Substitutions in a nanobody modelled against a Pseudomonas NTF2 fold immunity protein

A phenylalanine on a loop marks this site on the target, a Pseudomonas NTF2 fold immunity protein. The surrounding surface includes a strand bearing an arginine, helices with acidic and aromatic side chains, and a second loop. The binder is a 115-residue nanobody, numbered sequentially rather than by an antibody scheme. All structures and binding changes here are computed, not measured.

Target sequence: MKTETSKQVLIDFLTRMHHWEDAFYHKQEELDENGEDDSETVKEYKKQLEAIFEEFTINDSKNSERIIDMGCTFPTTYNPNDKIIPVEINDNEAVYLVEQSTGFKSTFRFTLTKSKETWFILKKERLTHNTTWARSTI

Starting nanobody: EVQLVESGGGLVQAGESLRLSCAASGSLFGLKEMGWYRQPPGKQREGVAAILGDDDKLYAESVKGRFAISKANAKNTVYLQMNSLRPEDTAVYYCKVQLIGATYWGQGTQVTVSS

A model of the two together, with the target as the first chain:
């Protein structure tokens, strides 16, 4: 079993979410153009999102909100090429900033925690216009 | 179920202003976002401005200082004041309302800015 750094776990999460967001957005656009029902697609993509969250995030009701609403936008919320800036890294907690290069160009703050030698995302926050941090849906 | 009615678009000259309105019918319980997106000719839809559930506001970099988003809670209405309009602001503007478990889009309103 391969042990990854907290930064690599974050990069992998951003990459998986980027691809999931892009695929779901375009699939829904295709179905809408064809006048087709999206209920089966929603079920399929929900299972995929649940698997991503199981792999990368701490199981917490606050972190499951994205699975409930499943909202996607274009451009995607996450891009693996977005700038990642370490804030604090220690043996069991890591904090990174992620600067969106597209969309609203928000700054996110990710907190990761280590459990049984594996890094997981504990929470995501967004920098508000008042320069405070607010909890943000992962 | 929420229905959105957009209004206020039109044809204007560069440097002029427009105000878009989007009235939401139905319950906005669990509101996460009310905002405006646009689709320029031949391009993908992009975010313009949004008000989040904690009343924080977001703006695309290209519109900061020129556009202002606001809402009237008693009317379930979100507004986009667009000042100093440029030809590159030409697009179909869409209202978005996102609730926990649901996303709604308006029908779109055309904004055309001539030089």
């Amino acid at each position: 079993m391969k042990t990854e750094t907290s930064k690599q776990v974050l990069i992998d999460f951003l990459t998986r979410m980027h691809h999931w967001e892009d695929a779901f957005y375009h699939k829904q656009e295709e179905l809408d153009e064809n006048g087709e029902d999206d209920s089966e697609t929603v079920k399929e993509y929900k299972k995929q999102l649940e698997a991503i969250f199981e792999e990368f995030t701490i199981n917490d009701s606050k972190n499951s909100e994205r699975i409930i609403d499943m909202g996607c936008t274009f451009p995607t919320t996450y891009n693996p090429n977005d700038k990642i800036i370490p804030v604090e890294i220690n043996d069991n907690e890591a904090v990174y900033l992620v600067e969106q290069s597209t969309g609203f160009k928000s700054t996110f703050r990710f907190t990761l925690t280590k459990s049984k030698e594996t890094w997981f995302i504990l929470k995501k926050e967004r920098l508000t216009h008042n320069t405070t941090w607010a909890r943000s849906t992962i | 179920e929420v229905q959105l009615v957009e209004s206020g678009g039109g044809l204007v000259q560069a440097g002029e202003s427009l105000r878009l309105s989007c009235a939401a019918s139905g319950s906005l319980f669990g509101l996460k976002e009310m905002g405006w997106y646009r689709q320029p000719p031949g391009k993908q839809r992009e975010g313009v401005a949004a008000i989040l559930g904690d009343d924080d506001k977001l703006y695309a970099e290209s519109v900061k200082g020129r556009f202002a988003i606001s809402k009237a809670n008693a009317k379930n209405t979100v507004y986009l004041q667009m000042n100093s309009l440029r030809p590159e602001d030409t697009a179909v503007y869409y209202c978005k309302v996102q609730l926990i478990g649901a996303t709604y889009w308006g029908q779109g309103t055309q904004v055309t800015v001539s030089s």

In the starting model, binder L58 rests on that phenylalanine, F104, while binder D54 and D56 pair with target R126. Substitutions always refer to the binder, and each mutant is built on the running best, initially this design.

The first mutant is L58->F + L99->F + G101->A. Besides the CDR2 contact with target F104, it alters CDR3 residues that graze target D69. Predicted binding is weakened relative to the running best, and no reliable pose emerges. Added bulk may crowd the interface, but the substitutions cannot be separated.

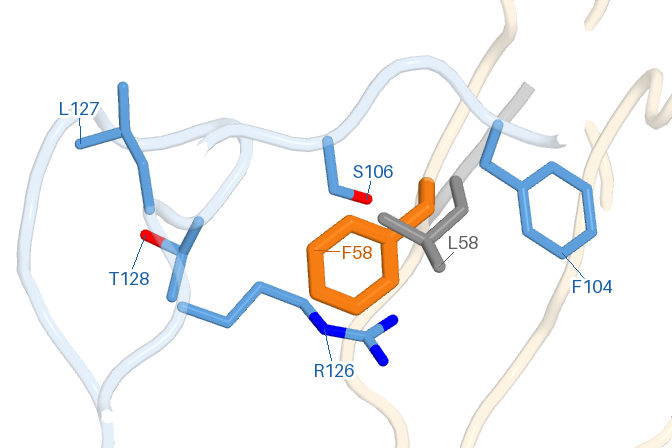
L58->F near target F104, S106 and R126, with the old side chain gray, the new one orange and target residues blue. Here and below, any dashes link polar atoms that lie close in one sampled model; the text counts only contacts that most of the models share.

F29->S changes a CDR1 residue with no lasting target contact. This variant is predicted to bind less tightly than the running best, and its placement is uncertain. Contacts do not explain this; the ring may support the loop's shape.

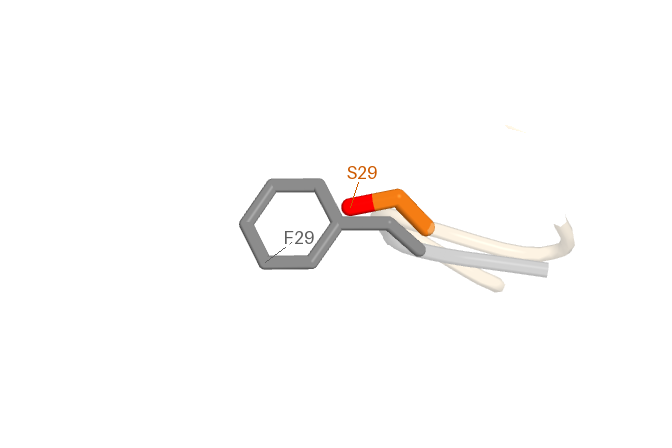
F29->S laid onto the earlier pose, with no target residue near enough to draw.

In A50->S + L52->V + G101->K, the original CDR2 residues brush target F104 and lean on R126, respectively, while the glycine skims target I68 and D69. The mutant is a worse predicted binder, with no dependable pose. Reduced nonpolar contact in CDR2 is one possible cause.

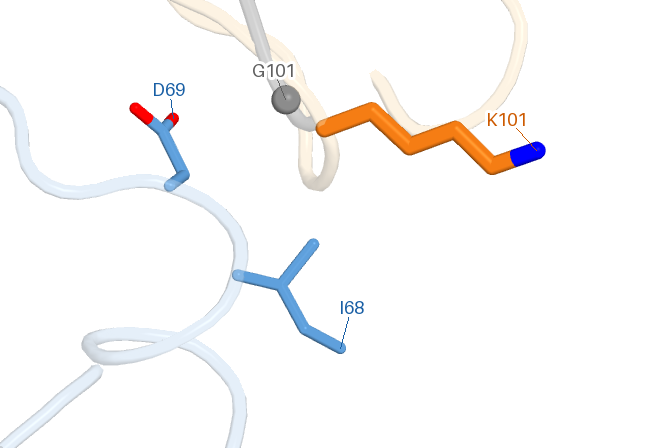
G101->K beside target I68 and D69.

L52->D + D54->E + Y59->V replaces both a packing and a charged partner of target R126, plus a CDR2 tyrosine that grazes target F104. Computed binding weakens, and the complex is unresolved. Extra negative charge near an arginine is apparently not sufficient here.

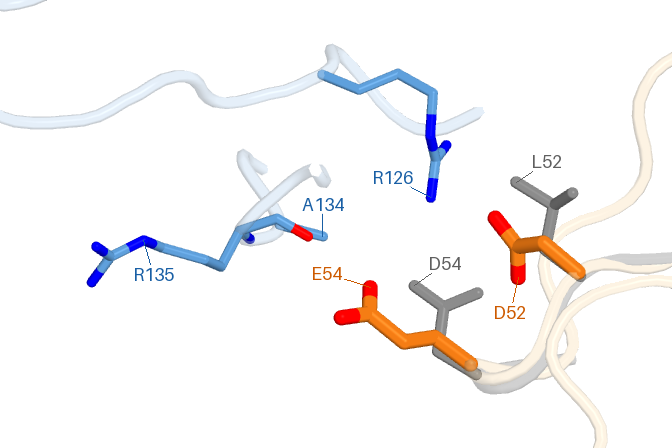
L52->D and D54->E laid onto the earlier pose, near target R126, A134 and R135.

Next is F29->L + K32->L + K57->P. In CDR1, F29 has no stable partner, whereas K32 forms a salt bridge with target E65 and a hydrogen bond to T137; CDR2 K57 skims target H129. The variant is expected to bind less tightly and has no trustworthy pose. Leucine cannot make the lysine's polar contacts, though proline could also distort CDR2.

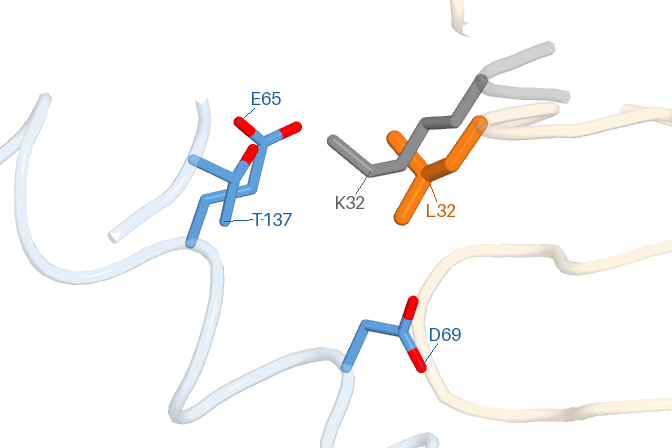
K32->L near target E65, D69 and T137.

K32->Y alters only the lysine that meets target E65 and T137. The model makes it a worse binder and cannot place it reliably. This isolated change suggests that the acidic patch prefers a flexible cation to a neutral ring.

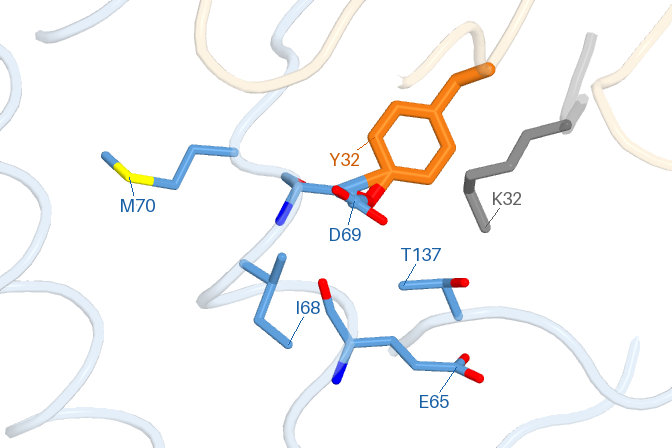
K32->Y among target E65, I68, D69, M70 and T137.

G30->S + G101->H + A102->K changes small CDR1 and CDR3 residues, of which only G101 even grazes the target, at I68 and D69. Predicted binding improves greatly, and this becomes the running best. The pose shifts: the H101 backbone hydrogen-bonds to target Q28, K102 pairs with target D32, and S30 remains unengaged. Binder K32 trades E65 and T137 for packing on D69, and binder Q44 leaves F74. Binder Y37 reaches F104, and binder K96 hydrogen-bonds to T73. New CDR3 anchoring probably drives the gain, although no substitution is isolated.

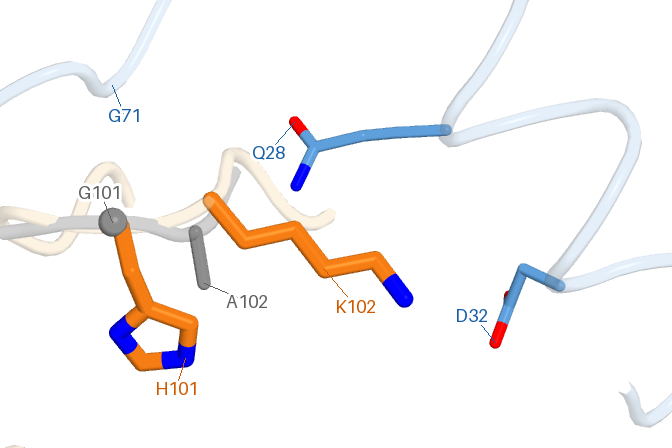
G101->H and A102->K near target Q28, D32 and G71, with the old binder laid onto the new pose.

D56->Y replaces a CDR2 aspartate that lies against target R126 and T128, forming a salt bridge with R126 and a hydrogen bond with H129. The variant is predicted to bind far less tightly, with no credible pose. A compact anion likely suits this basic spot better than a bulky neutral ring.

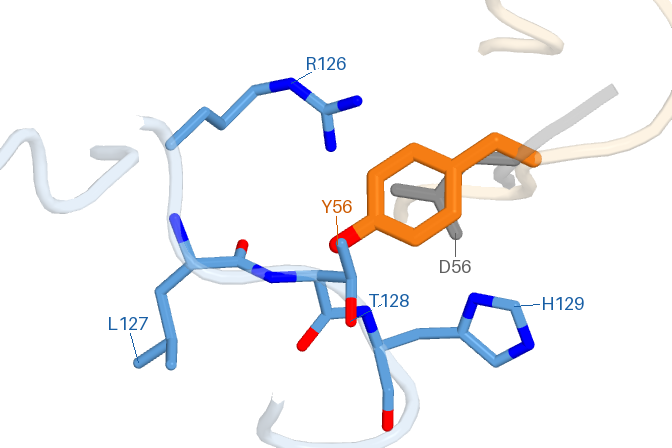
D56->Y laid onto the earlier pose, beside target R126, T128 and H129.

D56->L + L58->W + Y59->I changes the same aspartate, the leucine on target F104 and the tyrosine skimming that ring. This is a much worse predicted binder, without a settled pose. Losing the charge could suffice, and tryptophan may add crowding.

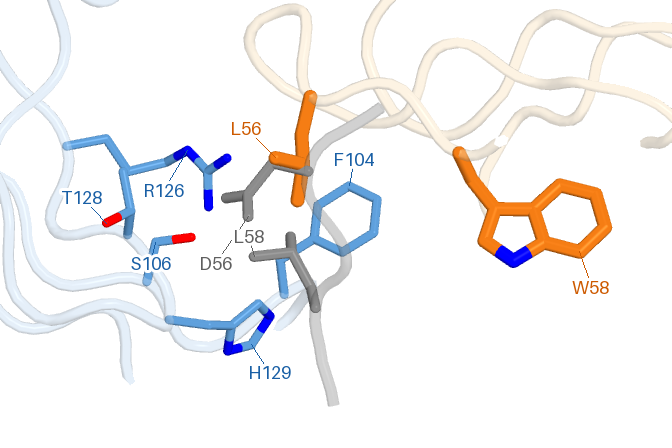
D56->L and L58->W near target F104, R126 and H129.

D54->I + D56->N + K96->R replaces both partners in the salt bridges to target R126 and the CDR3 lysine bonded to target T73. Computed binding is greatly weakened, and the pose is undetermined. Asparagine keeps aspartate's size but not its charge, again suggesting an electrostatic need, though the other changes may contribute.

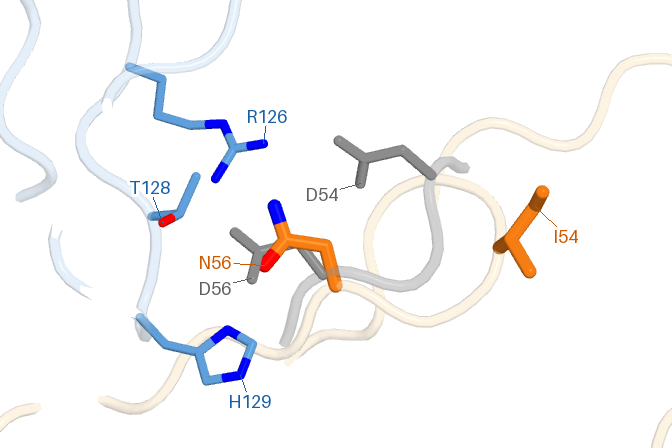
D54->I and D56->N laid onto the earlier pose, near target R126, T128 and H129.

In L58->I + I100->K + T103->N, the leucine contacts target F104. In CDR3, I100 rests on target D69 and shares a backbone hydrogen bond with G71, while T103 bonds to the target C72 backbone. The variant is predicted to bind more tightly and becomes the running best. I58 retains F104, and K100 retains D69 but not the G71 bond. N103 keeps C72 and adds target Y25, while binder H101 gains packing on target F24 and M70 and a backbone bond to D69. A better-seated CDR3 may explain the joint gain.

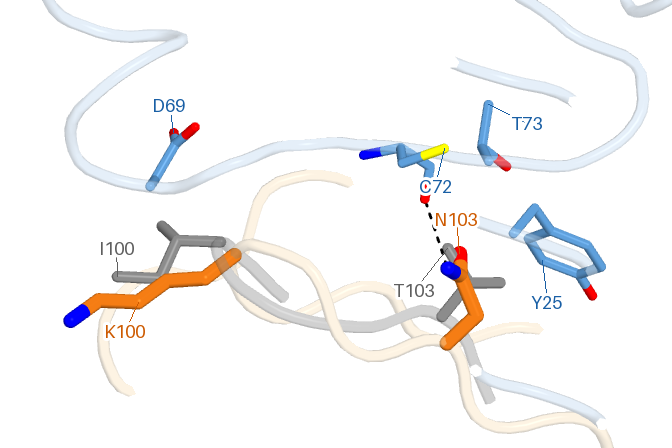
I100->K and T103->N near target Y25, D69, C72 and T73.

Y59->Q replaces a tyrosine that now lies against target H129. The mutant is a better predicted binder and is carried forward. Glutamine only brushes H129 and F104, but binder E33 now packs against target F104. The gain may be indirect, with a flexible polar side chain letting the nanobody settle; the earlier valine and isoleucine came with other changes and are not clean comparisons.

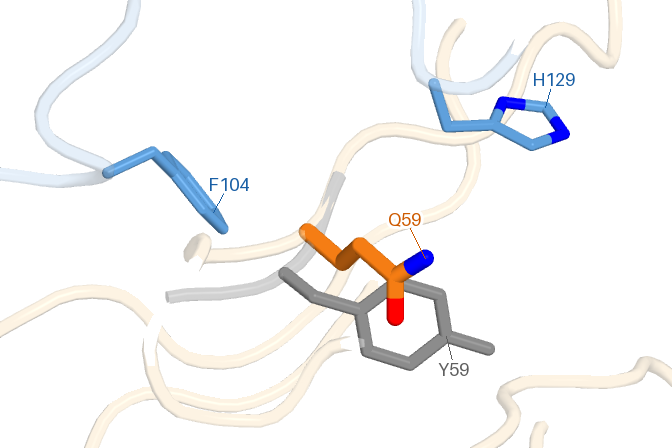
Y59->Q beside target F104 and H129.

N103->S shortens the CDR3 residue that meets target Y25 and the C72 backbone. Predicted binding weakens relative to the running best. Serine keeps the hydrogen bond but loses Y25. Binder Q44 and Q98 gain target P75 and C72, respectively, but binder E33 leaves F104, K100 leaves D69, and K32 loses a salt bridge it had regained with E65. Asparagine's reach probably helps hold the pose.

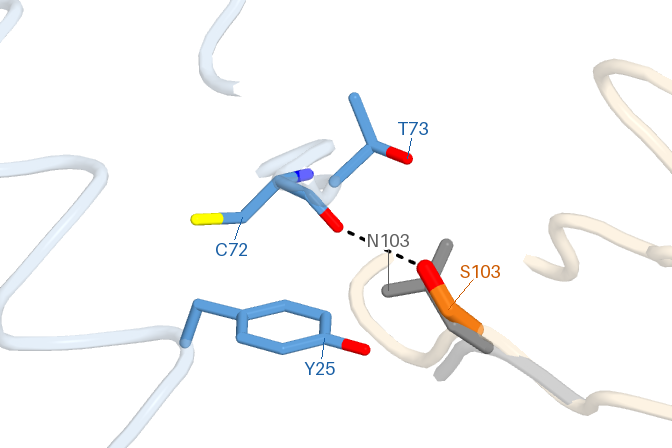
N103->S near target Y25, C72 and T73.

K32->G + L52->D + H101->N removes a lysine now paired with target E65 and D69, a leucine grazing target R126, and a histidine nestled against target F24, V42 and M70 and bonded to Q28, D38 and D69. The variant is expected to bind far less tightly, and no reliable complex forms in the model. Losing either the charge or the ring could be responsible.

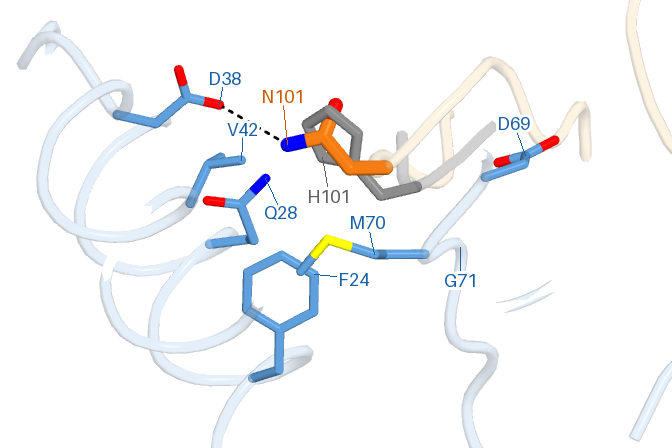
H101->N among target F24, Q28, D38, V42, D69 and M70.

K32->Y + L52->Q + Q98->K changes that same lysine and leucine, plus a CDR3 glutamine skimming target G71, C72 and T73. It is a much worse predicted binder, with an uncertain pose. This agrees with K32->Y alone, although the other substitutions may add to the loss.

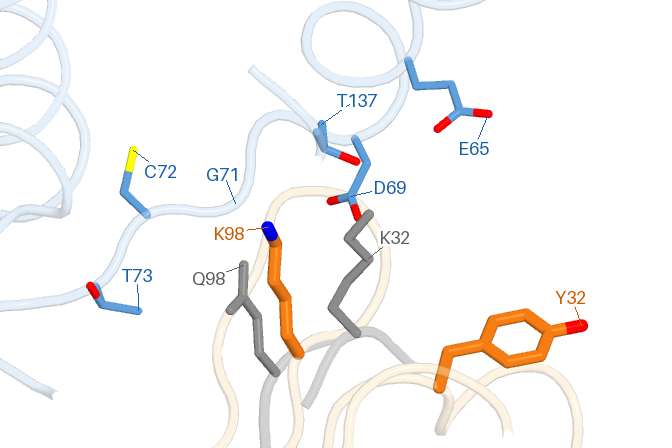
K32->Y and Q98->K near target E65, D69, C72 and T73.

The best design overall carries G30->S + L58->I + Y59->Q + I100->K + G101->H + A102->K + T103->N. It is predicted to bind far better than the start, with a confidently modelled interface.

Final nanobody: EVQLVESGGGLVQAGESLRLSCAASGSLFSLKEMGWYRQPPGKQREGVAAILGDDDKIQAESVKGRFAISKANAKNTVYLQMNSLRPEDTAVYYCKVQLKHKNYWGQGTQVTVSS

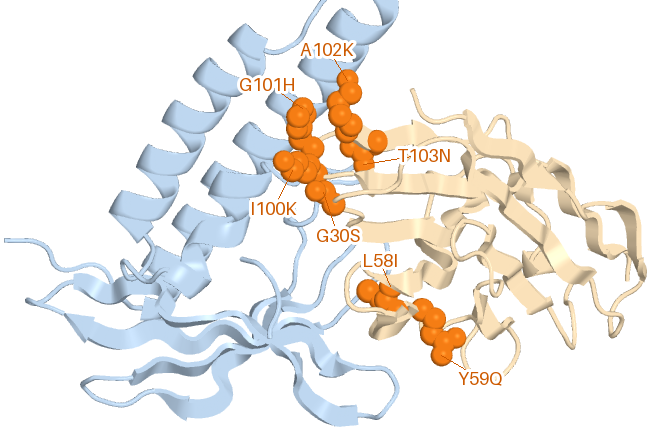
The final complex, with the target pale blue, the binder pale orange and side chains differing from the start as orange spheres.

The predictions favor matched charges around a nonpolar contact: binder K32 against target E65 and D69, binder K102 against target D32 and D38, and binder D56 against target R126. Target F104 is covered by binder E33, Y37, A50 and I58. In CDR3, the models favor histidine at 101, which combines packing with hydrogen bonding, and asparagine at 103, which spans target Y25 and C72; binder K96 and K100 meet target T73 and D69. Glutamine is preferred to tyrosine at binder position 59. Single substitutions argue against tyrosine at binder positions 32 and 56 and serine at 29 and 103. Other neutral replacements at 32 and 56, aromatics at 58 and changes to L52 also fare poorly, but only in combinations, so those cautions are less certain.